# Fitting a nanobody to the DNA repair enzyme MutM

A phenylalanine sits in a loop of our target, directly after a pair of arginines: a greasy ring with positively charged neighbours. The protein is formamidopyrimidine-DNA glycosylase (MutM) from Thermomicrobium roseum, and the binder is a nanobody.

Target sequence: PELPEVETIRRTLAPVLIGALVIGALRGEHPEDILLDPWPVFARRVRRHRIVALERRGKYLAARFEDGDRLVIHLGMTGELRLSHPATAPGKHCHLALVLRSLRPLPPSLVDQRQRFLLRYLDIRRFGRIALLDQAGWETFTARLGPEPLDPTLDPRALWSRLRERRTAIKAALLDQALLAGIGNIYADEALFQARLHPARRCQTLSLDEVERLLVALRTVLSAAIENAGTTIRDYRDGQGRAGSFQSRLQVYGKPAGTPCPRCGTGLARIRIAGRSSVFCPRCQPLH

Starting nanobody: EVQLVESGGGLVQPGGSLRLSCAASGFTFSDYTMGWFRQAPGQEREFVAKITRKGEATLYSDSAEGRFTISRDNAKNTVYLQMNSLKPEDTGVYFCARGEWYYYEWGMDVWGQGTQVTVSS

Computed backbone of the complex, before any changes:
């Protein structure tokens, strides 16, 4: 999950989670691979917290509690948040669940007679992370993240100045969460295609005009992906368990080499940058 | 004070094996995800393998899958990379890296100095 998937999860969970009281936690298969804190500490600390907001920073989801503490969730590669009735079996790869009480009526398929429901965390690969952070911990953590690409106040000149200090490929820089928060492999390829920039272009060679074009492309692709509930290749589901639909609008990501470019018909090329596959059109995205 | 020290590199023939070690000090080793990366001359550093805090889950690059095994010994503060069926393409400097509690894309915050692996006929 990248920024659009996390934002979609935020939007679809918020109506259910905001106002709910955490009344307990249930241990699953391998919570110690997911939790920053030992299980007994986590289970004790999370109780009696009312969720007052559901926030996003980059690829991180944060449930903010009444007292200012946050439950911070990163889904890793295969993490899933799933709402379920307390009687529903957890399924494979469930590592923990929050037990929540709703203050508002919810469908009987989701809540029991006492208005309780579960938020389960499932993760096949177990590279996701969940932590309780106080306000100071949250501030320390988020200080390491770059600006939000969708923030309208983000100055393209400031981004350009930071890119001029780097000699790496632009694709590698876009994956760096300290540069811009929330971009991963899918939306880097899509934005570079839209901006007509080769993924191996060295950051220091980009002009201000090219950086402006890239930022516009990023905002366009990310906004469209959110409007289409994100991209599902295999596992991503929103807070209601539904797949995203943006995969049908992908122009280059995941396409086999030789697939005709949707803009010009030239066969798409595939290379590896920083150990990641990158798909691009060699005609539309020339390397200078 | 936080240190990662790699060892076990060397010259090996194609098809051979090497075992890399990374000794960690200056932090609570069992609290961190660990990984191996490599860099060939003129290329960007690339992911090889990653292991969870308890060692129960692993992730490999396509080129490493089936040939390399990452493991850890939390009692010895050491992470290992067993490399079998080595190819000339595996030549490079191998770095041990410490992950933050976050996802591997940006969470490698401490790097070792690296150990050279050369695979030549």
């Amino acid at each position: 999950p990248e920024l659009p998937e996390v934002e979609t999860i935020r939007r679809t969970l918020a109506p259910v989670l905001i106002g709910a009281l955490v009344i307990g936690a249930l241990r699953g298969e391998h919570p110690e691979d997911i939790l920053l804190d030992p299980w007994p500490v986590f289970a004790r600390r999370v109780r009696r917290h009312r969720i007052v907001a559901l926030e996003r920073r980059g690829k991180y989801l944060a449930a903010r509690f009444e007292d200012g503490d946050r439950l911070v969730i990163h889904l890793g590669m295969t993490g899933e948040l799933r709402l379920s009735h307390p009687a529903t079996a957890p399924g494979k790869h469930c590592h923990l669940a929050l037990v929540l009480r709703s203050l508002r009526p919810l469908p009987p398929s989701l809540v029991d007679q006492r208005q309780r429901f579960l938020l389960r965390y499932l993760d096949i690969r177990r590279f996701g992370r969940i932590a309780l952070l106080d306000q100071a911990g949250w501030e320390t953590f988020t200080a390491r993240l770059g600006p939000e690409p969708l923030d309208p106040t983000l100055d393209p000149r400031a981004l350009w100045s930071r890119l001029r200090e780097r000699r790496t490929a632009i694709k590698a820089a876009l994956l760096d969460q300290a540069l811009l928060a929330g971009i991963g492999n899918i939306y880097a390829d899509e934005a570079l295609f839209q901006a007509r920039l080769h993924p191996a272009r060295r950051c220091q060679t980009l002009s201000l005009d090219e950086v402006e074009r890239l930022l516009v492309a990023l905002r366009t692709v990310l906004s469209a992906a959110i409007e289409n509930a994100g991209t599902t290749i295999r596992d991503y589901r929103d807070g209601q368990g539904r797949a995203g639909s943006f995969q049908s609008r992908l122009q280059v990501y995941g396409k086999p080499a030789g697939t005709p470019c949707p803009r010009c018909g030239t066969g798409l090329a595939r290379i590896r940058i920083a150990g990641r596959s990158s798909v691009f059109c060699p005609r539309c995205q020339p390397l200078h | 004070e936080v240190q990662l020290v790699e060892s076990g590199g060397g010259l090996v023939q194609p098809g051979g094996s090497l075992r890399l070690s990374c000794a960690a000090s200056g932090f609570t080793f069992s609290d961190y995800t660990m990984g191996w990366f490599r860099q060939a001359p003129g290329q960007e550093r690339e992911f090889v393998a990653k292991i969870t805090r308890k060692g129960e889950a692993t992730l490999y690059s396509d080129s490493a899958e089936g040939r390399f095994t990452i493991s850890r010994d939390n009692a010895k503060n050491t992470v290992y990379l067993q490399m079998n069926s080595l190819k000339p393409e595996d030549t490079g400097v191998y770095f041990c890296a410490r992950g933050e509690w976050y996802y591997y894309e940006w969470g490698m915050d401490v790097w070792g100095q690296g150990t050279q692996v050369t695979v030549s006929s």

All the structures and binding effects described here are computed predictions, with no bench measurement behind them. Residues are numbered sequentially along each chain, so no antibody scheme applies. Every swap is in the binder, and each candidate is built from the best design so far and compared with it.

## The binder's CDR3 tyrosines

What do L59->S in CDR2 and Y102->L and Y104->M in CDR3 do together? The starting nanobody has no reliable placement on the target, so the old residues have no known partners.

Result: Predicted binding is reduced. This candidate cannot be placed reliably either, which leaves no contacts to explain the drop.

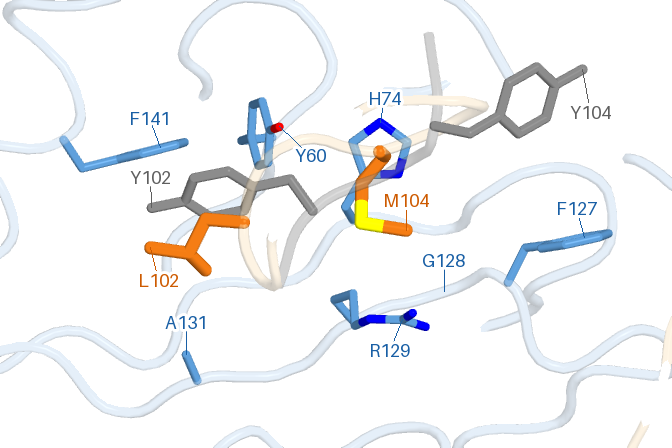
Y104->M and Y102->L near target Y60, H74 and F127, with old side chains in gray, new ones in orange and target residues in blue. Dashes in these pictures mark polar contacts in a single prediction; a bond that most other predictions lack is treated as absent in the text.

How about L59->T with Y104->W, a small polar side chain in CDR2 and a larger ring in CDR3? Again, what the old residues touch is unknown.

Result: The modelled interaction gets weaker. The pose is still too uncertain to suggest why, and the start remains the best design so far.

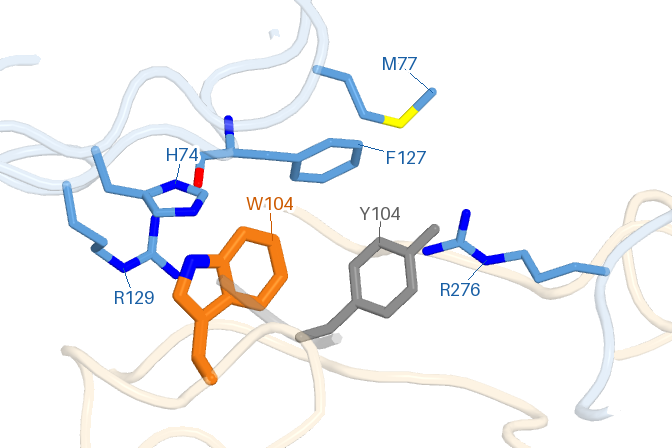
Y104->W with target H74, M77, F127 and R276.

## The target's D33 and F127 loops and their surroundings

What happens with T33->M in CDR1, plus K54->S and A57->S in CDR2? These also replace starting residues whose contacts cannot be assigned.

Result: Predicted binding is greatly improved, and all three swaps are carried forward. The nanobody now has a well-defined pose, with its M33 resting against target F127. Binder S54 hydrogen-bonds to target D33 through both backbone and side chain, while binder S57 lies against target R125 and bonds to its backbone. A flexible hydrophobic side chain plausibly suits the ring, and small hydroxyls the polar groups nearby, but no single swap can take the credit.

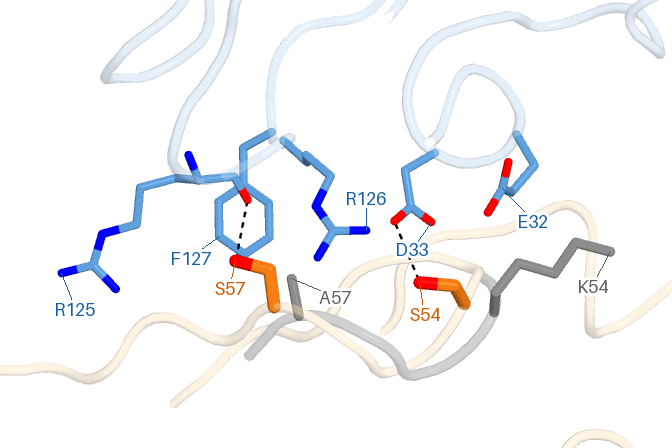
A57->S and K54->S with target E32, D33, R125 and R126.

What follows from K50->D in CDR2 and W106->Q in CDR3? Binder K50 lies against target F127, and binder W106 against target R276.

Result: The modelled interaction gets much weaker, and the pose becomes uncertain. A carboxylate may be a poor neighbour for the phenyl ring, or the broad face of tryptophan may be missed.

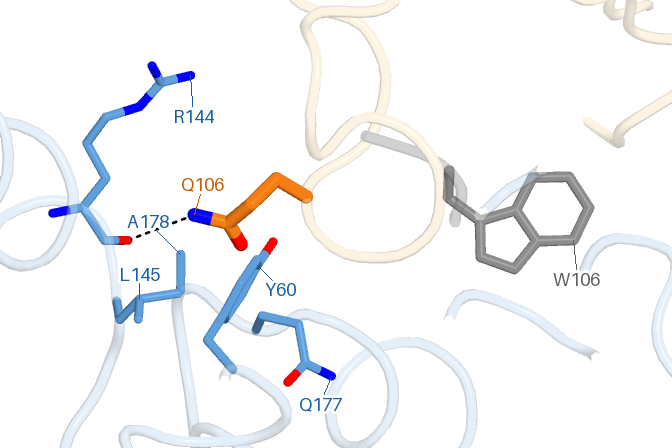
W106->Q, with the old binder laid onto the new pose, near target Y60, R144 and Q177.

How does the nanobody respond to M33->T, R53->D and S57->A? Its M33 touches target F127, its R53 hydrogen-bonds to the backbone of target E32 and L35, and its S57 to that of target R125.

Result: Predicted binding is sharply reduced, with no dependable pose. Aspartate cannot donate hydrogen bonds as arginine does and may be repelled by target E32 and D33. The other swaps remove the methionine and a hydroxyl, so any of the three could contribute.

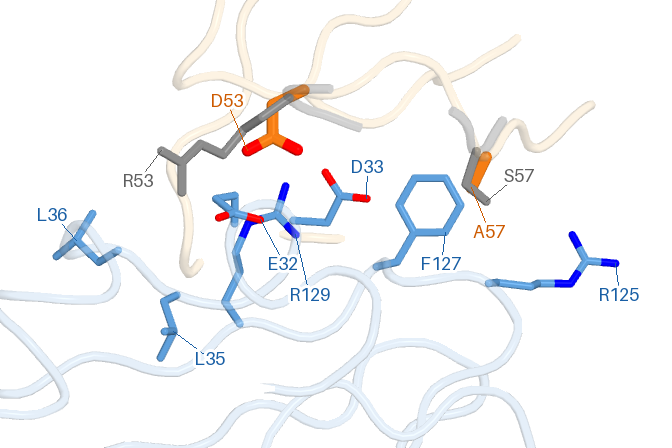
R53->D and S57->A with target E32, D33, L35 and R125.

What if K50->R is paired with Y102->V? Binder K50 contacts target F127. Binder Y102 leans on target L133 and F141, and its backbone hydrogen-bonds to target Y60.

Result: This pair weakens the modelled interaction. Binder R50 still meets target F127, but V102 keeps only target F141 among the tyrosine's partners. Contacts shift elsewhere too: binder D62 gains a salt bridge to target R272, while binder E44 lets go of target T168 and A169. Valine may be too short and nonpolar for its site, though the arginine could also matter.

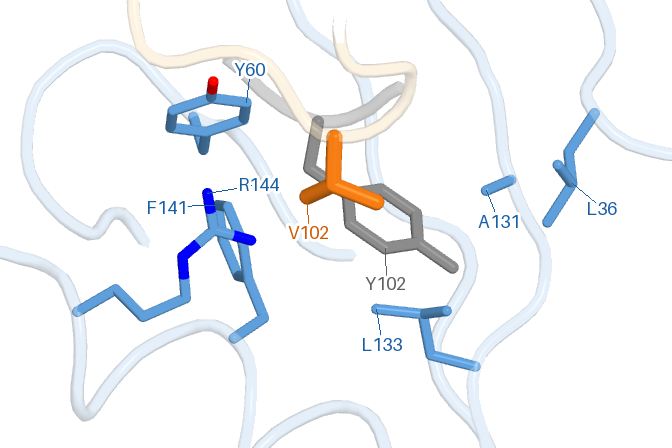
Y102->V with target Y60, L133 and F141.

Where do M33->T, S54->F and S57->A lead? The binder's methionine sits against target F127, and its serines bond to target D33 and R125 respectively.

Result: The modelled interaction is far weaker, and the nanobody loses its clear placement. Phenylalanine has no hydroxyl to offer target D33. However, M33->T and S57->A also featured in the earlier steep drop, so they may account for this one by themselves.

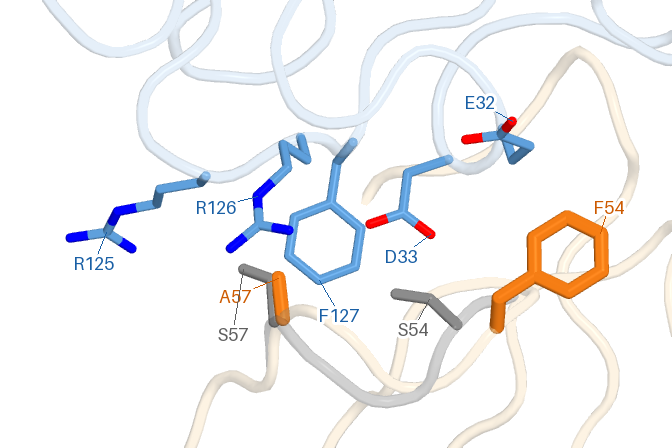
S57->A and S54->F with target D33, R125, R126 and F127.

What comes of K50->A and L59->D? Both old CDR2 side chains touch target F127, and the leucine also reaches target M77.

Result: Predicted binding is improved, making this the best design so far. Binder A50 and D59 both stay in contact with target F127, and D59 adds a salt bridge to target R125. CDR3 adjusts as well: its W101 gains target Y60, while its Y102 leaves target Y60 and L133. Removing a positive charge and adding a negative one probably suits this arginine-rich loop, though the two effects are not separated.

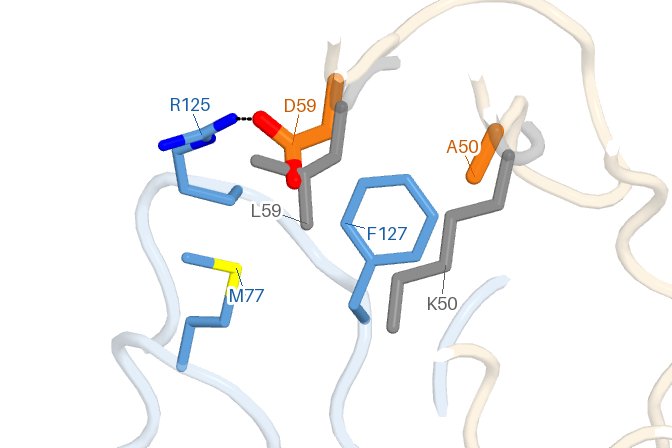
L59->D and K50->A with target M77, R125 and F127.

What is the effect of S57->V with D59->L? Both old residues engage target R125, the serine at its backbone and the aspartate through a salt bridge. The aspartate also touches target F127.

Result: A large reduction in predicted binding follows, and the pose is no longer trustworthy. Neither new side chain can make those polar bonds. An earlier design docks clearly with leucine at binder position 59, so suspicion leans toward the valine, or toward losing both holds on target R125 at once.

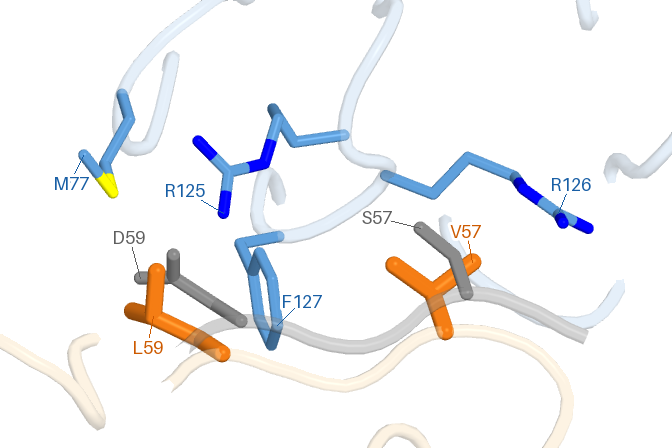
D59->L and S57->V with target M77, R125 and F127.

How do S54->R and Y102->Q fare? Binder S54 hydrogen-bonds to target D33, and binder Y102 now rests on target H74.

Result: Predicted binding is essentially unchanged, and neither swap is kept. Binder R54 forms salt bridges with target E32 and D33 and a hydrogen bond to target H30, while binder Q102 bonds to target Y60 and H74. But the new arginine sits near the positive target R126, and binder R53 loses its bonds to the target backbone. Gains and costs may simply cancel.

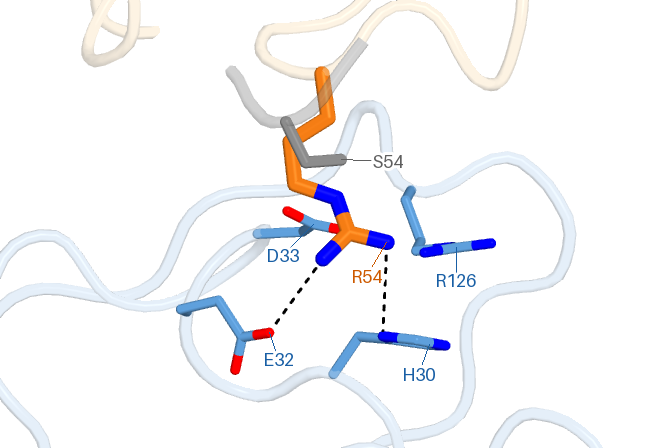
S54->R with target H30, E32, D33 and R126.

What does M33->F do alone? In the best design so far, this methionine lies against target F127 and R129.

Result: The modelled interaction gets weaker. The phenylalanine touches the same partners, but binder E100 and Y103 lose contact with target L36 and M77 respectively, even as new contacts form elsewhere. Methionine's flexibility may let it fit where a rigid ring disturbs its neighbours.

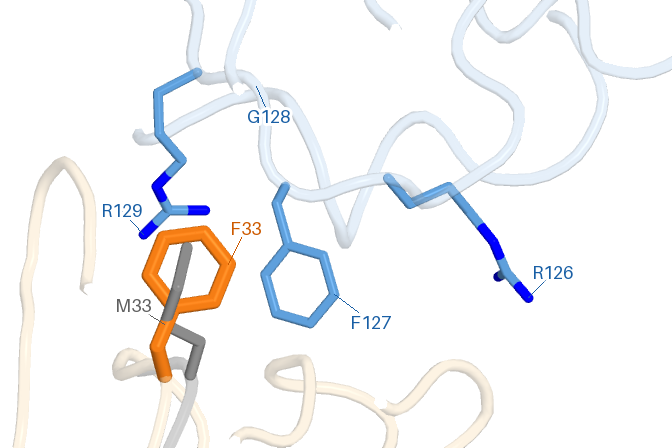
M33->F with target R126, F127 and R129.

## The target's strands and the neighbouring loop

What about E56->D in CDR2 together with Y102->E in CDR3? Binder E56 has a salt bridge to target R126, and binder Y102 contacts target H74.

Result: The modelled interaction gets stronger, and both swaps are kept. Binder D56 holds the salt bridge and also nestles against target R126, despite the like charge of target D33 nearby. Binder E102 hydrogen-bonds to target Y60 and H74. Closer packing and a polar partner for these strand residues are likely reasons, although glutamine makes similar bonds in a candidate with no net gain.

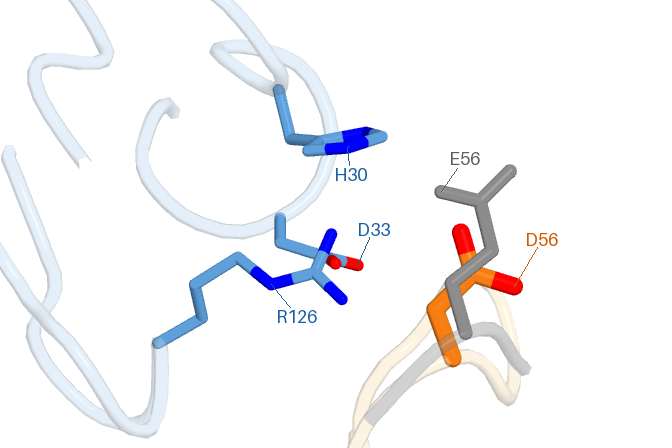
E56->D with target H30, D33 and R126.

What happens when CDR3 takes W101->M, Y103->W and Y104->E? Binder W101 is cradled by target L36, Y60, V72, H74, R129, A131 and F141. Binder Y103 touches target F127, and binder Y104 touches target R276.

Result: Predicted binding is reduced. Binder W103 spreads onto target H74, G76 and M77, and binder E104 forms a salt bridge with target R276. Yet binder M101 retains only target L36, Y60 and R129, and the framework's E44 loses target T168, A169 and R202. Those losses probably outweigh the gains, though the cause cannot be pinned on one swap.

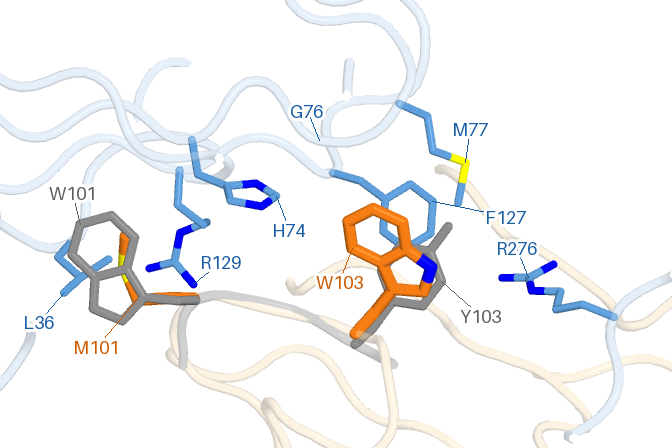
W101->M and Y103->W with target L36, H74, M77, F127 and R129.

How does I51->M in CDR2 play out? The isoleucine makes glancing contact with target F127.

Result: Predicted binding stays about the same, so the isoleucine remains. Methionine also just grazes the ring, which suggests that this side chain contributes little to the interface.

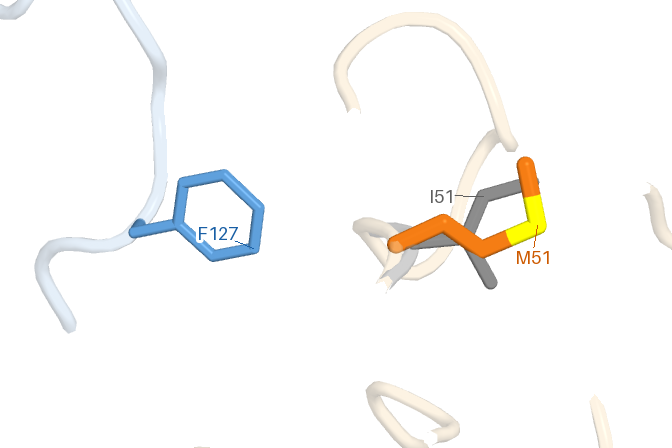
I51->M beside target F127.

## The whole interface

The best design overall carries T33->M, K50->A, K54->S, E56->D, A57->S, L59->D and Y102->E. Its predicted binding is greatly improved over the start, and its interface is modelled with confidence.

Final nanobody: EVQLVESGGGLVQPGGSLRLSCAASGFTFSDYMMGWFRQAPGQEREFVAAITRSGDSTDYSDSAEGRFTISRDNAKNTVYLQMNSLKPEDTGVYFCARGEWEYYEWGMDVWGQGTQVTVSS

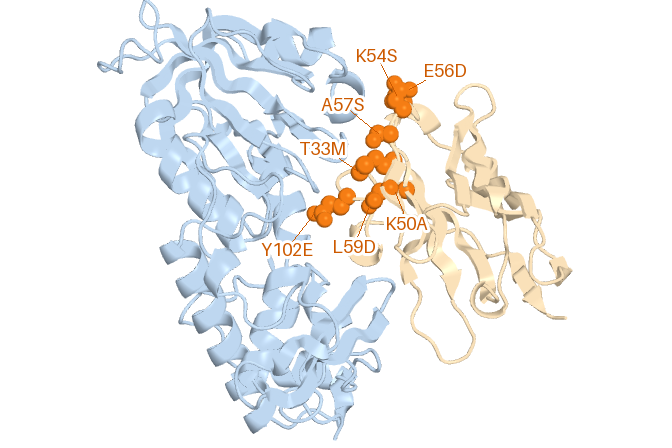
The whole final complex, with the target in pale blue, the binder in pale orange and side chains that differ from the start as orange spheres.

## What this target wants from a binder

The predictions favor surrounding target F127 with binder M33, A50, T52, D59 and Y103. The adjacent target arginines, R125 and R126, suit aspartates at binder positions 59 and 56. Hydrogen-bond donors complete this patch: binder S57 for the backbone of target R125, binder S54 for target D33, and binder R53 for the backbone of target E32 and L35.

On the target's strands, the predictions favor a large aromatic at binder position 101 and a polar side chain such as glutamate at 102, facing target Y60 and H74. The binder's framework acids E44 and E46 pair with target R202 and R272, while its Y104 rests on target R276 and its W106 on target D176 and Q177.

The clearest thing to avoid is phenylalanine in place of binder M33. The other cautions come from combined swaps and are less certain: predicted binding is reduced in candidates that remove the hydroxyl at binder position 57, put an acid at 50 or 53, put phenylalanine at 54, use an aliphatic side chain at 102, or give up either CDR3 tryptophan.